Tuning a helical minibinder against 2-C-methyl-D-erythritol 2,4-cyclodiphosphate synthase

How can two helices hold on to a surface made mostly of β-strands? This site on the bacterial enzyme 2-C-methyl-D-erythritol 2,4-cyclodiphosphate synthase mixes hydrophobic side chains with glycines, backbone groups and scattered charges. A binder has to cover the greasy parts while compensating any polar group that it takes away from water.

The target sequence is: MRIGIGYDVHKLVEGRKLILGGIEIQHEKGLLGHSDADVLVHAIMDGIIGALALGDIGKHFPDTDDKYKDICSMNLLEKVYDTMNEKGYIIGNIDCVIAAQRPKLSPYIQQIRESISKVLNTSLENINVKATTTEKLGFEGREEGISSQVVCLLIKK

The starting binder, 64 residues long, is: GFAAAPFRELQRAARQVREEVPDPRVAMRKAWEALQRIIRIQRENGGVTVAEVRQVLREVLASQ

Backbone model:
Amino acid sequence: MRIGIGYDVHKLVEGRKLILGGIEIQHEKGLLGHSDADVLVHAIMDGIIGALALGDIGKHFPDTDDKYKDICSMNLLEKVYDTMNEKGYIIGNIDCVIAAQRPKLSPYIQQIRESISKVLNTSLENINVKATTTEKLGFEGREEGISSQVVCLLIKK
Amino acid sequence: GFAAAPFRELQRAARQVREEVPDPRVAMRKAWEALQRIIRIQRENGGVTVAEVRQVLREVLASQ
Repeated sequence: MRIGIGYDVHKLVEGRKLILGGIEIQHEKGLLGHSDADVLVHAIMDGIIGALALGDIGKHFPDTDDKYKDICSMNLLEKVYDTMNEKGYIIGNIDCVIAAQRPKLSPYIQQIRESISKVLNTSLENINVKATTTEKLGFEGREEGISSQVVCLLIKK
Repeated sequence: GFAAAPFRELQRAARQVREEVPDPRVAMRKAWEALQRIIRIQRENGGVTVAEVRQVLREVLASQ
């Protein structure tokens, strides 16, 4: 069994869609990044890559590489799944937090879990996603960005 | 994205917890605790140092 930790942050800006776990969230701002800036998916990828001792997401999907510009992060997650599966591992379970002051994410949590579990080829019960505010603390509380925190467990096939 | 030196220390933490904590459920709980403490420092201080990450890891691994 192998554990991994993931963490990612993206700025909230006007003129971008808000994508979390491959799901478009209704909101006046979205996340800034080279890709679609799906902060949850990036944190999950980072957790899985870390659990496999393959470094971090930036090593595998550099912001300087134009082939990742505006890419759907779920396509990147699919590549990370293929690497994990090739190494002889599957998802044991994943626990995630999305830290955002706004918008309310509770209406989207089930869809997000379904979206991630499908790409990772695992059951819904293995993917937990929680949303929380930070009680107005830090950049999340000032609505300047959204962060995601992930711990994952990988098991042998 | 995220690529700062403190984050690379977080990735080393996952490896170290896995090596020192044989029960994967305990390892997962300790990894989560470490991550939460490091993120709280970052929120409160506007950043986190490699030294602070290492200190959190020492404390979490020494705890029950």

Each step tests a mutation against the baseline, the best design up to that point. Every gain, loss or lack of change described here is a computed estimate, as is every structure, and none has been measured.

The first step, F7W in the binder's first helix, is predicted to be tolerated, with no clear gain. Phenylalanine and tryptophan both lie against the target's Tyr7, so the larger ring seems to add little in this setting. The baseline keeps Phe7.

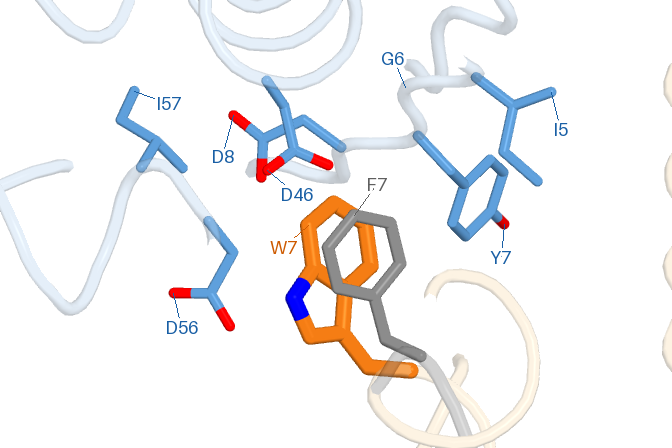
F7W near the target's Ile5, Tyr7, Asp46 and Asp56, with the old side chain in gray, the new one in orange and target residues in blue. Dashes in these pictures mark polar contacts in a single prediction; the text goes by what most predictions agree on, which may be fewer bonds.

R43E, in the second helix, is predicted to be damaging. The binder's Arg43 rests on the target's Thr134 and forms a salt bridge with its Glu140. The variant cannot be placed reliably, but glutamate would probably turn that attraction into repulsion between two acids.

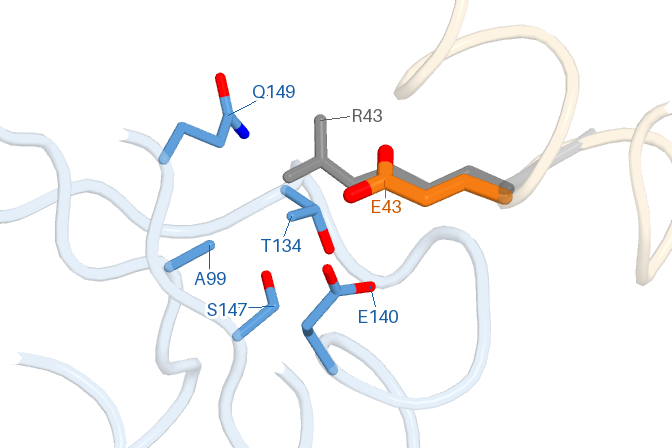
R43E laid onto the earlier design's pose, near the target's Thr134 and Glu140.

With R8K, in the first helix, predicted binding is about the same. The binder's Arg8 only grazes the target's Asp56, and lysine preserves the positive charge, although the variant's pose is too uncertain to read. The baseline is unchanged.

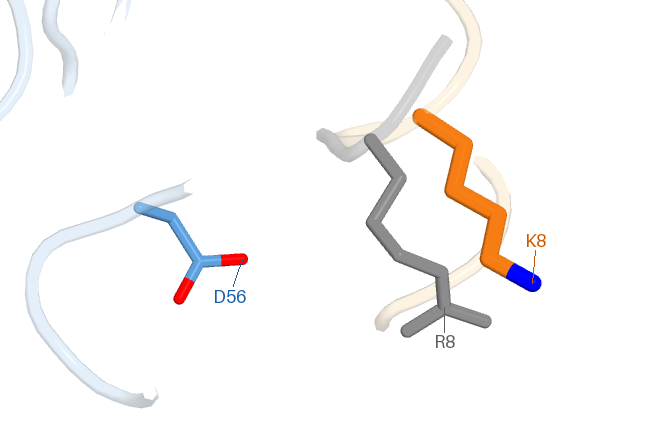
R8K beside the target's Asp56.

The next step puts A34L in the second helix, and the result is expected to be a much stronger binder. The binder's Ala34 has no consistent contact, whereas leucine just reaches the target's Ile5. The first helix also settles differently: its Gln11 now packs against the target's Ile5 and Gly50, and its Phe7 trades the target's Tyr7 for Asp56. The binder's Val17 leaves the target's Ile3, and its Arg18 escapes the like charge of the target's Arg2.

So light a touch hardly explains so large a gain, and leucine may act partly by adjusting how the helices sit together. A34L is carried into the baseline.

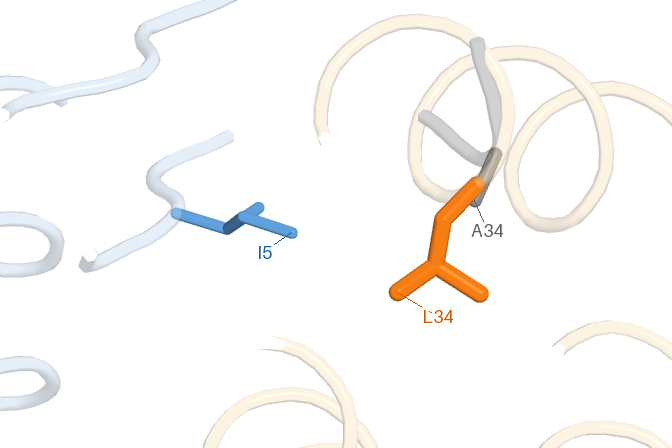
A34L beside the target's Ile5.

A31T, about a turn earlier on the same helix, is predicted to be very damaging. The binder's Ala31 sits against the target's Val151, and threonine touches the target's Ile3 and Ile5 as well. More contact need not mean a better fit: a branched side chain with a hydroxyl probably crowds a nonpolar space sized for a methyl group.

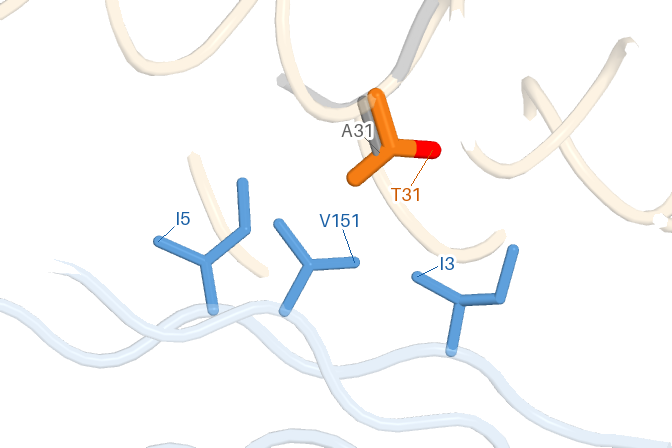
A31T among the target's Ile3, Ile5 and Val151.

Shortening a first-helix amide with Q11N gives what is expected to be a far weaker binder. Like glutamine, asparagine hydrogen-bonds to the backbone of the target's Ile5 and packs against that residue and Gly50. The contacts do not explain the loss, though a shorter side chain might make the same bond with poorer geometry.

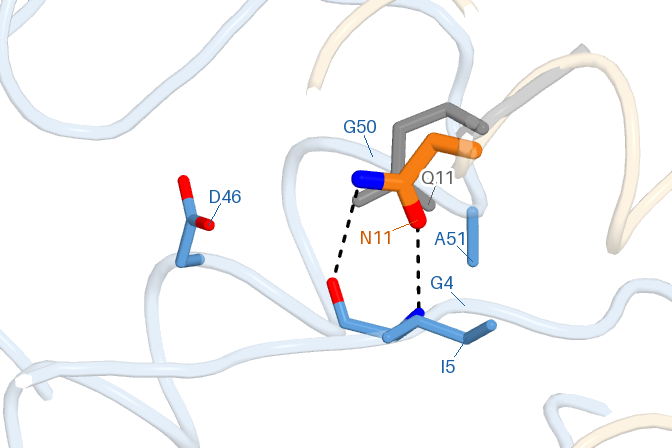
Q11N near the target's Ile5 and Gly50.

F7W is now tried on the A34L baseline, where it is predicted to be advantageous. Here the binder's Phe7 lies against the target's Asp46 and Asp56, while tryptophan spans the target's Gly6, Tyr7 and Asp46. A broad, flat ring plausibly suits the backbone that a glycine leaves uncovered. The binder's Arg15 and Trp32 also gain contacts, with the target's Ala53 and Val150 respectively.

The baseline becomes F7W+A34L. A mutation that is neutral in one background can help in another, so it can be worth retesting once the interface has shifted.

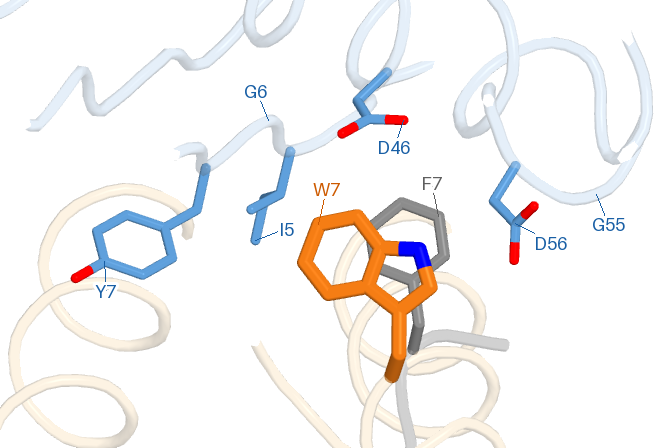
F7W near the target's Gly6, Tyr7, Asp46 and Asp56.

Q11L is predicted to be severely damaging. No dependable pose emerges, but a leucine side chain cannot make the hydrogen bond that the binder's Gln11 offers to the backbone of the target's Ile5. Leaving that backbone group without a partner is a likely cost.

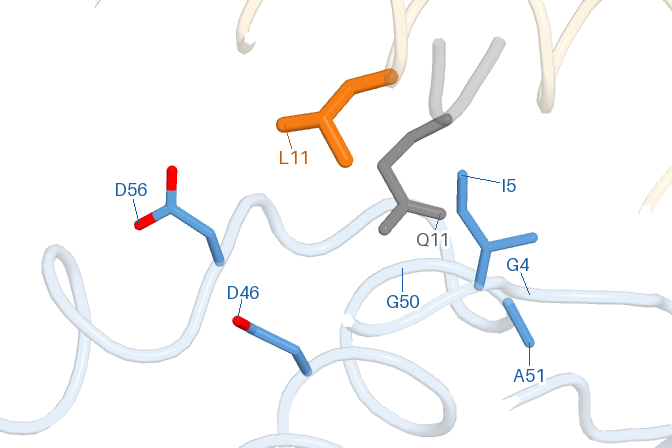
Q11L near the target's Gly4, Ile5 and Gly50.

The A31E variant is expected to be a much weaker binder. Its placement is uncertain, but it puts a long, charged side chain where the binder's alanine meets the target's Val151. As with threonine, the likely trouble is bulk and polarity in a tight hydrophobic spot.

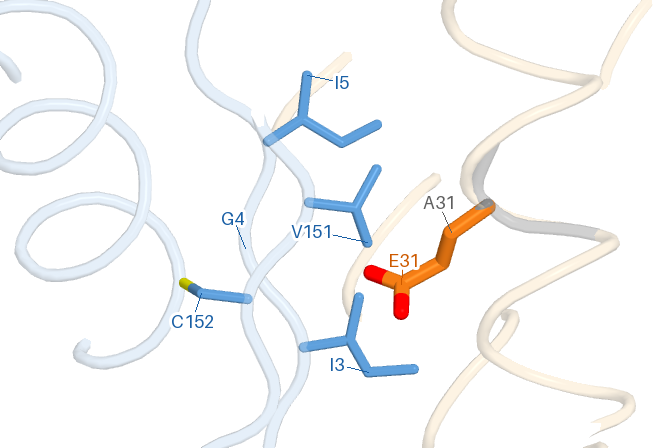
A31E laid onto the earlier design's pose, near the target's Ile3, Ile5 and Val151.

Further along the second helix, I39W is predicted to be highly damaging. The binder's Ile39 fits against the target's Tyr7 and Gln149. Tryptophan keeps Gln149 but exchanges Tyr7 for the target's Ala99 and Thr134. The binder's Gln11 and Arg15 lose packing too, which suggests that the large ring disturbs the seating of the other helix.

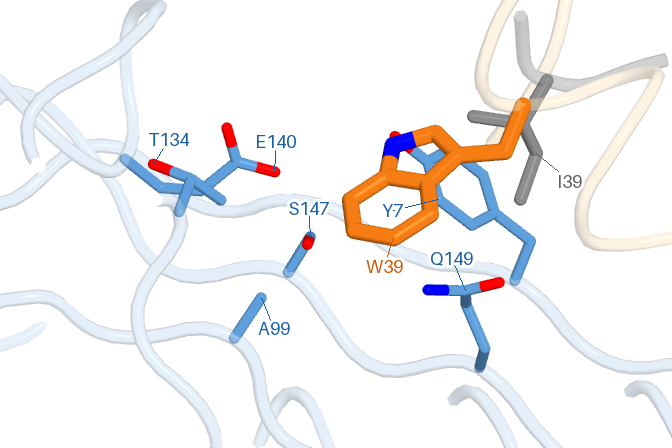
I39W among the target's Tyr7, Ala99, Thr134 and Gln149.

L35I swaps one isomer for another in the second helix, and a much weaker binder is expected. The binder's Leu35 nestles against the target's Ile5 and Gln149, whereas isoleucine only brushes the target's Gly6, Tyr7 and Gln149. The binder's Arg15 also loses its hydrogen bond to the backbone of the target's Gly50. Branching closer to the backbone apparently spoils the fit, even at equal volume.

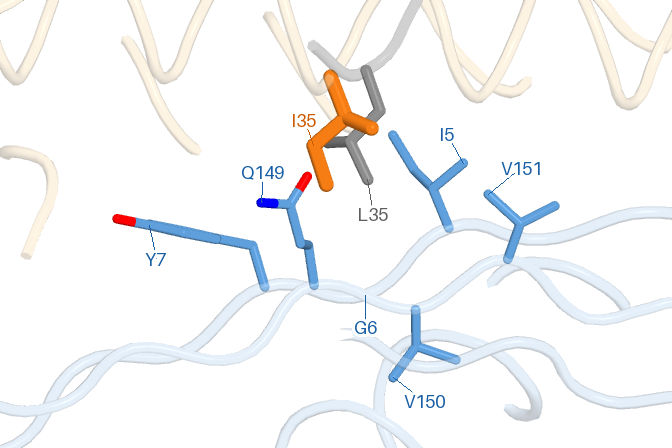
L35I near the target's Ile5, Gly6, Tyr7 and Gln149.

R25K, near the start of the second helix, is predicted to be very damaging. Neither arginine nor lysine makes a steady contact with the target, so the interface offers no explanation. An effect within the binder's own fold is possible.

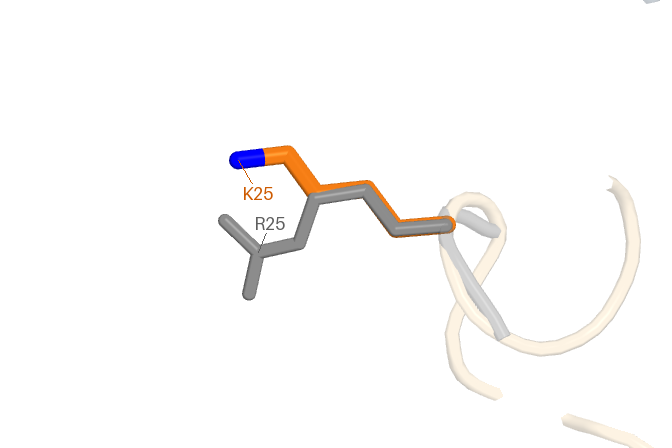
R25K, with no target residue close enough to be drawn.

Back in the first helix, R18Q is predicted to be tolerated. The binder's Arg18 lies along the target's Met1 and Ile3. Glutamine keeps both contacts, adds the target's Arg2, and hydrogen-bonds to the backbone of Met1 and Ile3. These bonds bring no clear gain, perhaps because they only replace bonds to water, and the baseline stays as it is.

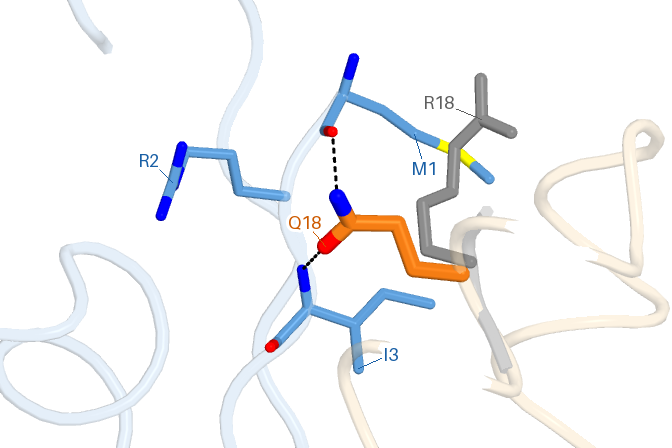
R18Q beside the target's Met1, Arg2 and Ile3.

With Q11W, the design is expected to be a far weaker binder. Tryptophan touches the target's Ile5 and Tyr7 but gives up glutamine's backbone hydrogen bond. Its neighbours suffer too: the binder's Trp7 leaves the target's Gly6 and Asp46, and its Arg15 no longer bonds to the target's Gly50. Taken together, the substitutions at this position suggest that both glutamine's amide and its reach matter.

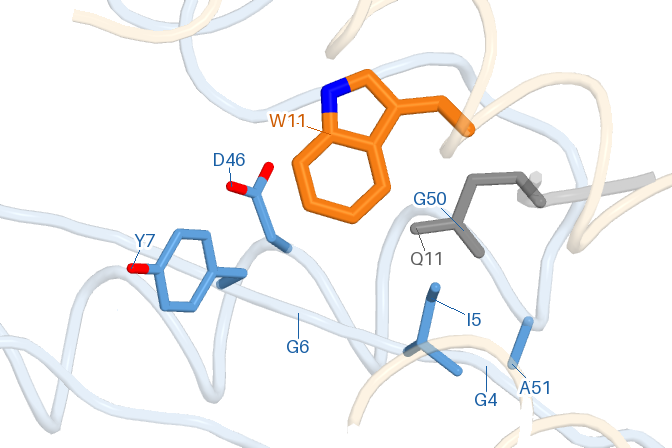
Q11W near the target's Ile5, Gly6, Tyr7 and Gly50.

L35F is predicted to be strongly damaging. Phenylalanine retains leucine's contacts with the target's Ile5 and Gln149 and adds its Gly6 and Tyr7. However, the binder's Trp7, Ala31 and Leu34 lose the target's Asp46, Val151 and Ile5, respectively. The ring may prop the surfaces apart, and the isoleucine result likewise points to a need for leucine's shape.

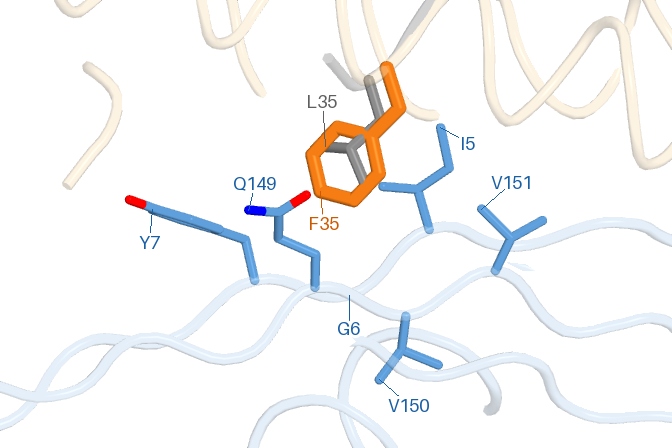
L35F among the target's Ile5, Gly6, Tyr7 and Gln149.

Trimming a side chain with R18A yields what is expected to be a stronger binder. Alanine sits against the target's Arg2 and Ile3, where arginine lay along its Met1 and Ile3. The binder's Met28 gains the target's Asn93 and Asp95 while losing Cys152, and the binder's Gln11 keeps its hydrogen bond to the target's Ile5 but loses the packing there.

Removing a positive charge near the target's Arg2 is unlikely to be the whole reason, since glutamine does that too. Alanine's small size and preference for helices may contribute. The baseline is now F7W+R18A+A34L.

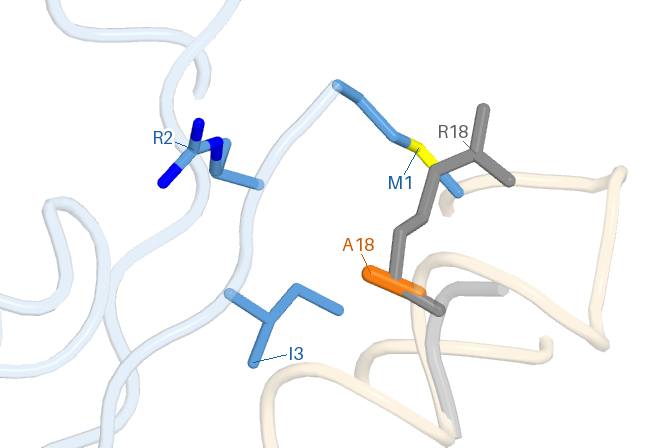
R18A beside the target's Met1, Arg2 and Ile3.

P24V, at the head of the second helix, leaves predicted binding essentially unchanged. Valine keeps proline's contact with the target's Met1 and adds its Leu153, while the binder's Met28 loses the target's Asn93 and Asp95. These changes may cancel, and the mutation is not carried forward.

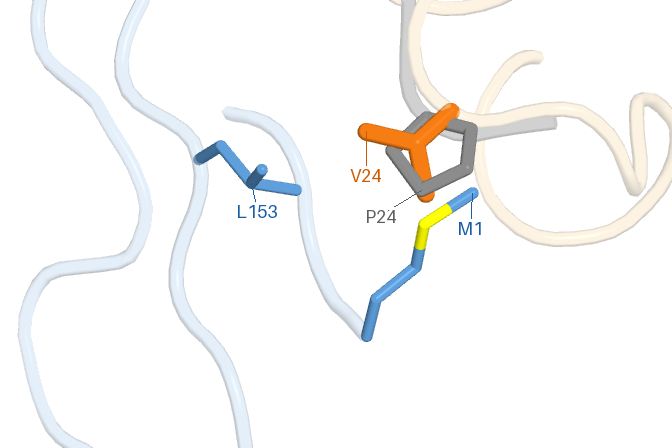
P24V near the target's Met1 and Leu153.

A14S, in the first helix, is predicted to be tolerated. Like alanine, serine rests on the target's Ile3 and Ile5, and it also meets the intervening Gly4 and hydrogen-bonds to the Ile3 backbone. That bond may just repay the cost of burying a hydroxyl. The baseline retains Ala14.

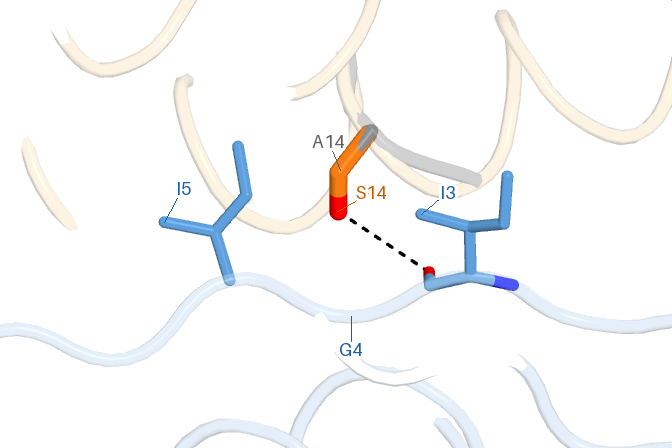
A14S against the target's Ile3, Gly4 and Ile5.

M28N, in the second helix, is predicted to be severely damaging. The binder's Met28 stretches across the target's Asn93, Asp95, Val151 and Leu153. With asparagine the binder adopts a different pose, in which this residue touches the target's Ile155 instead. A short polar group probably cannot replace a flexible, nonpolar chain that moulds itself to the sheet.

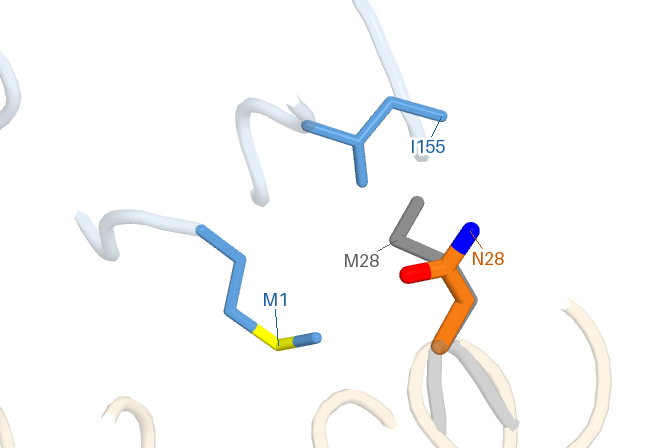
M28N with the old binder laid onto the new pose, near the target's Met1 and Ile155.

The best design overall is F7W+R18A+A34L. It is expected to be a much stronger binder than the start, and its interface is modelled with confidence.

Its sequence is: GFAAAPWRELQRAARQVAEEVPDPRVAMRKAWELLQRIIRIQRENGGVTVAEVRQVLREVLASQ

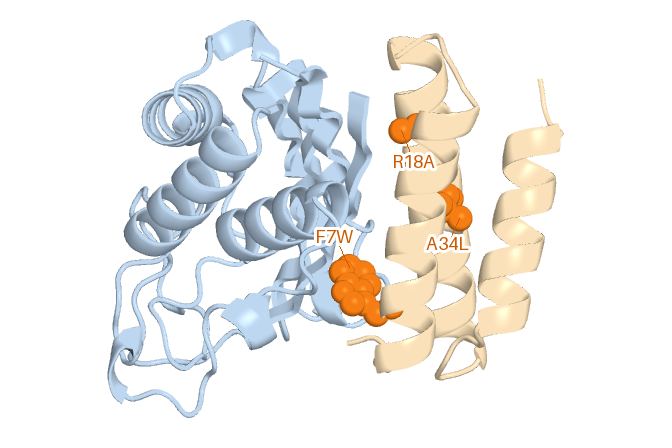
The whole final complex, with the target in pale blue, the binder in pale orange and the side chains of F7W+R18A+A34L as orange spheres.

For this target, the predictions favor a closely fitted, mostly nonpolar face on the binder's second helix. Its Met28 and Trp32 cover the sheet around the target's Asp95 and Val151, with a small Ala31 between them. Its Leu34 and Leu35 meet the target's Ile5, and its Ile39 meets the target's Tyr7 and Gln149. On the first helix, they favor tryptophan at position 7 once Leu34 is present, alanine or serine at 14, and alanine at 18.

The favored polar side chains mostly have definite partners: the binder's Gln11 and Arg15 bond to the target's backbone at Ile5 and Gly50, and its Arg43 pairs with the target's Glu140. The binder's Arg25 is also preferred over lysine, for reasons the contacts do not reveal. The predictions argue against replacing the binder's Gln11, placing a short polar residue at 28 or a larger polar one at 31, reshaping Leu35, adding a bulky ring at 39, or reversing the charge at 43. Throughout, they reward side chains that fit the available space more than those that merely touch more of the target.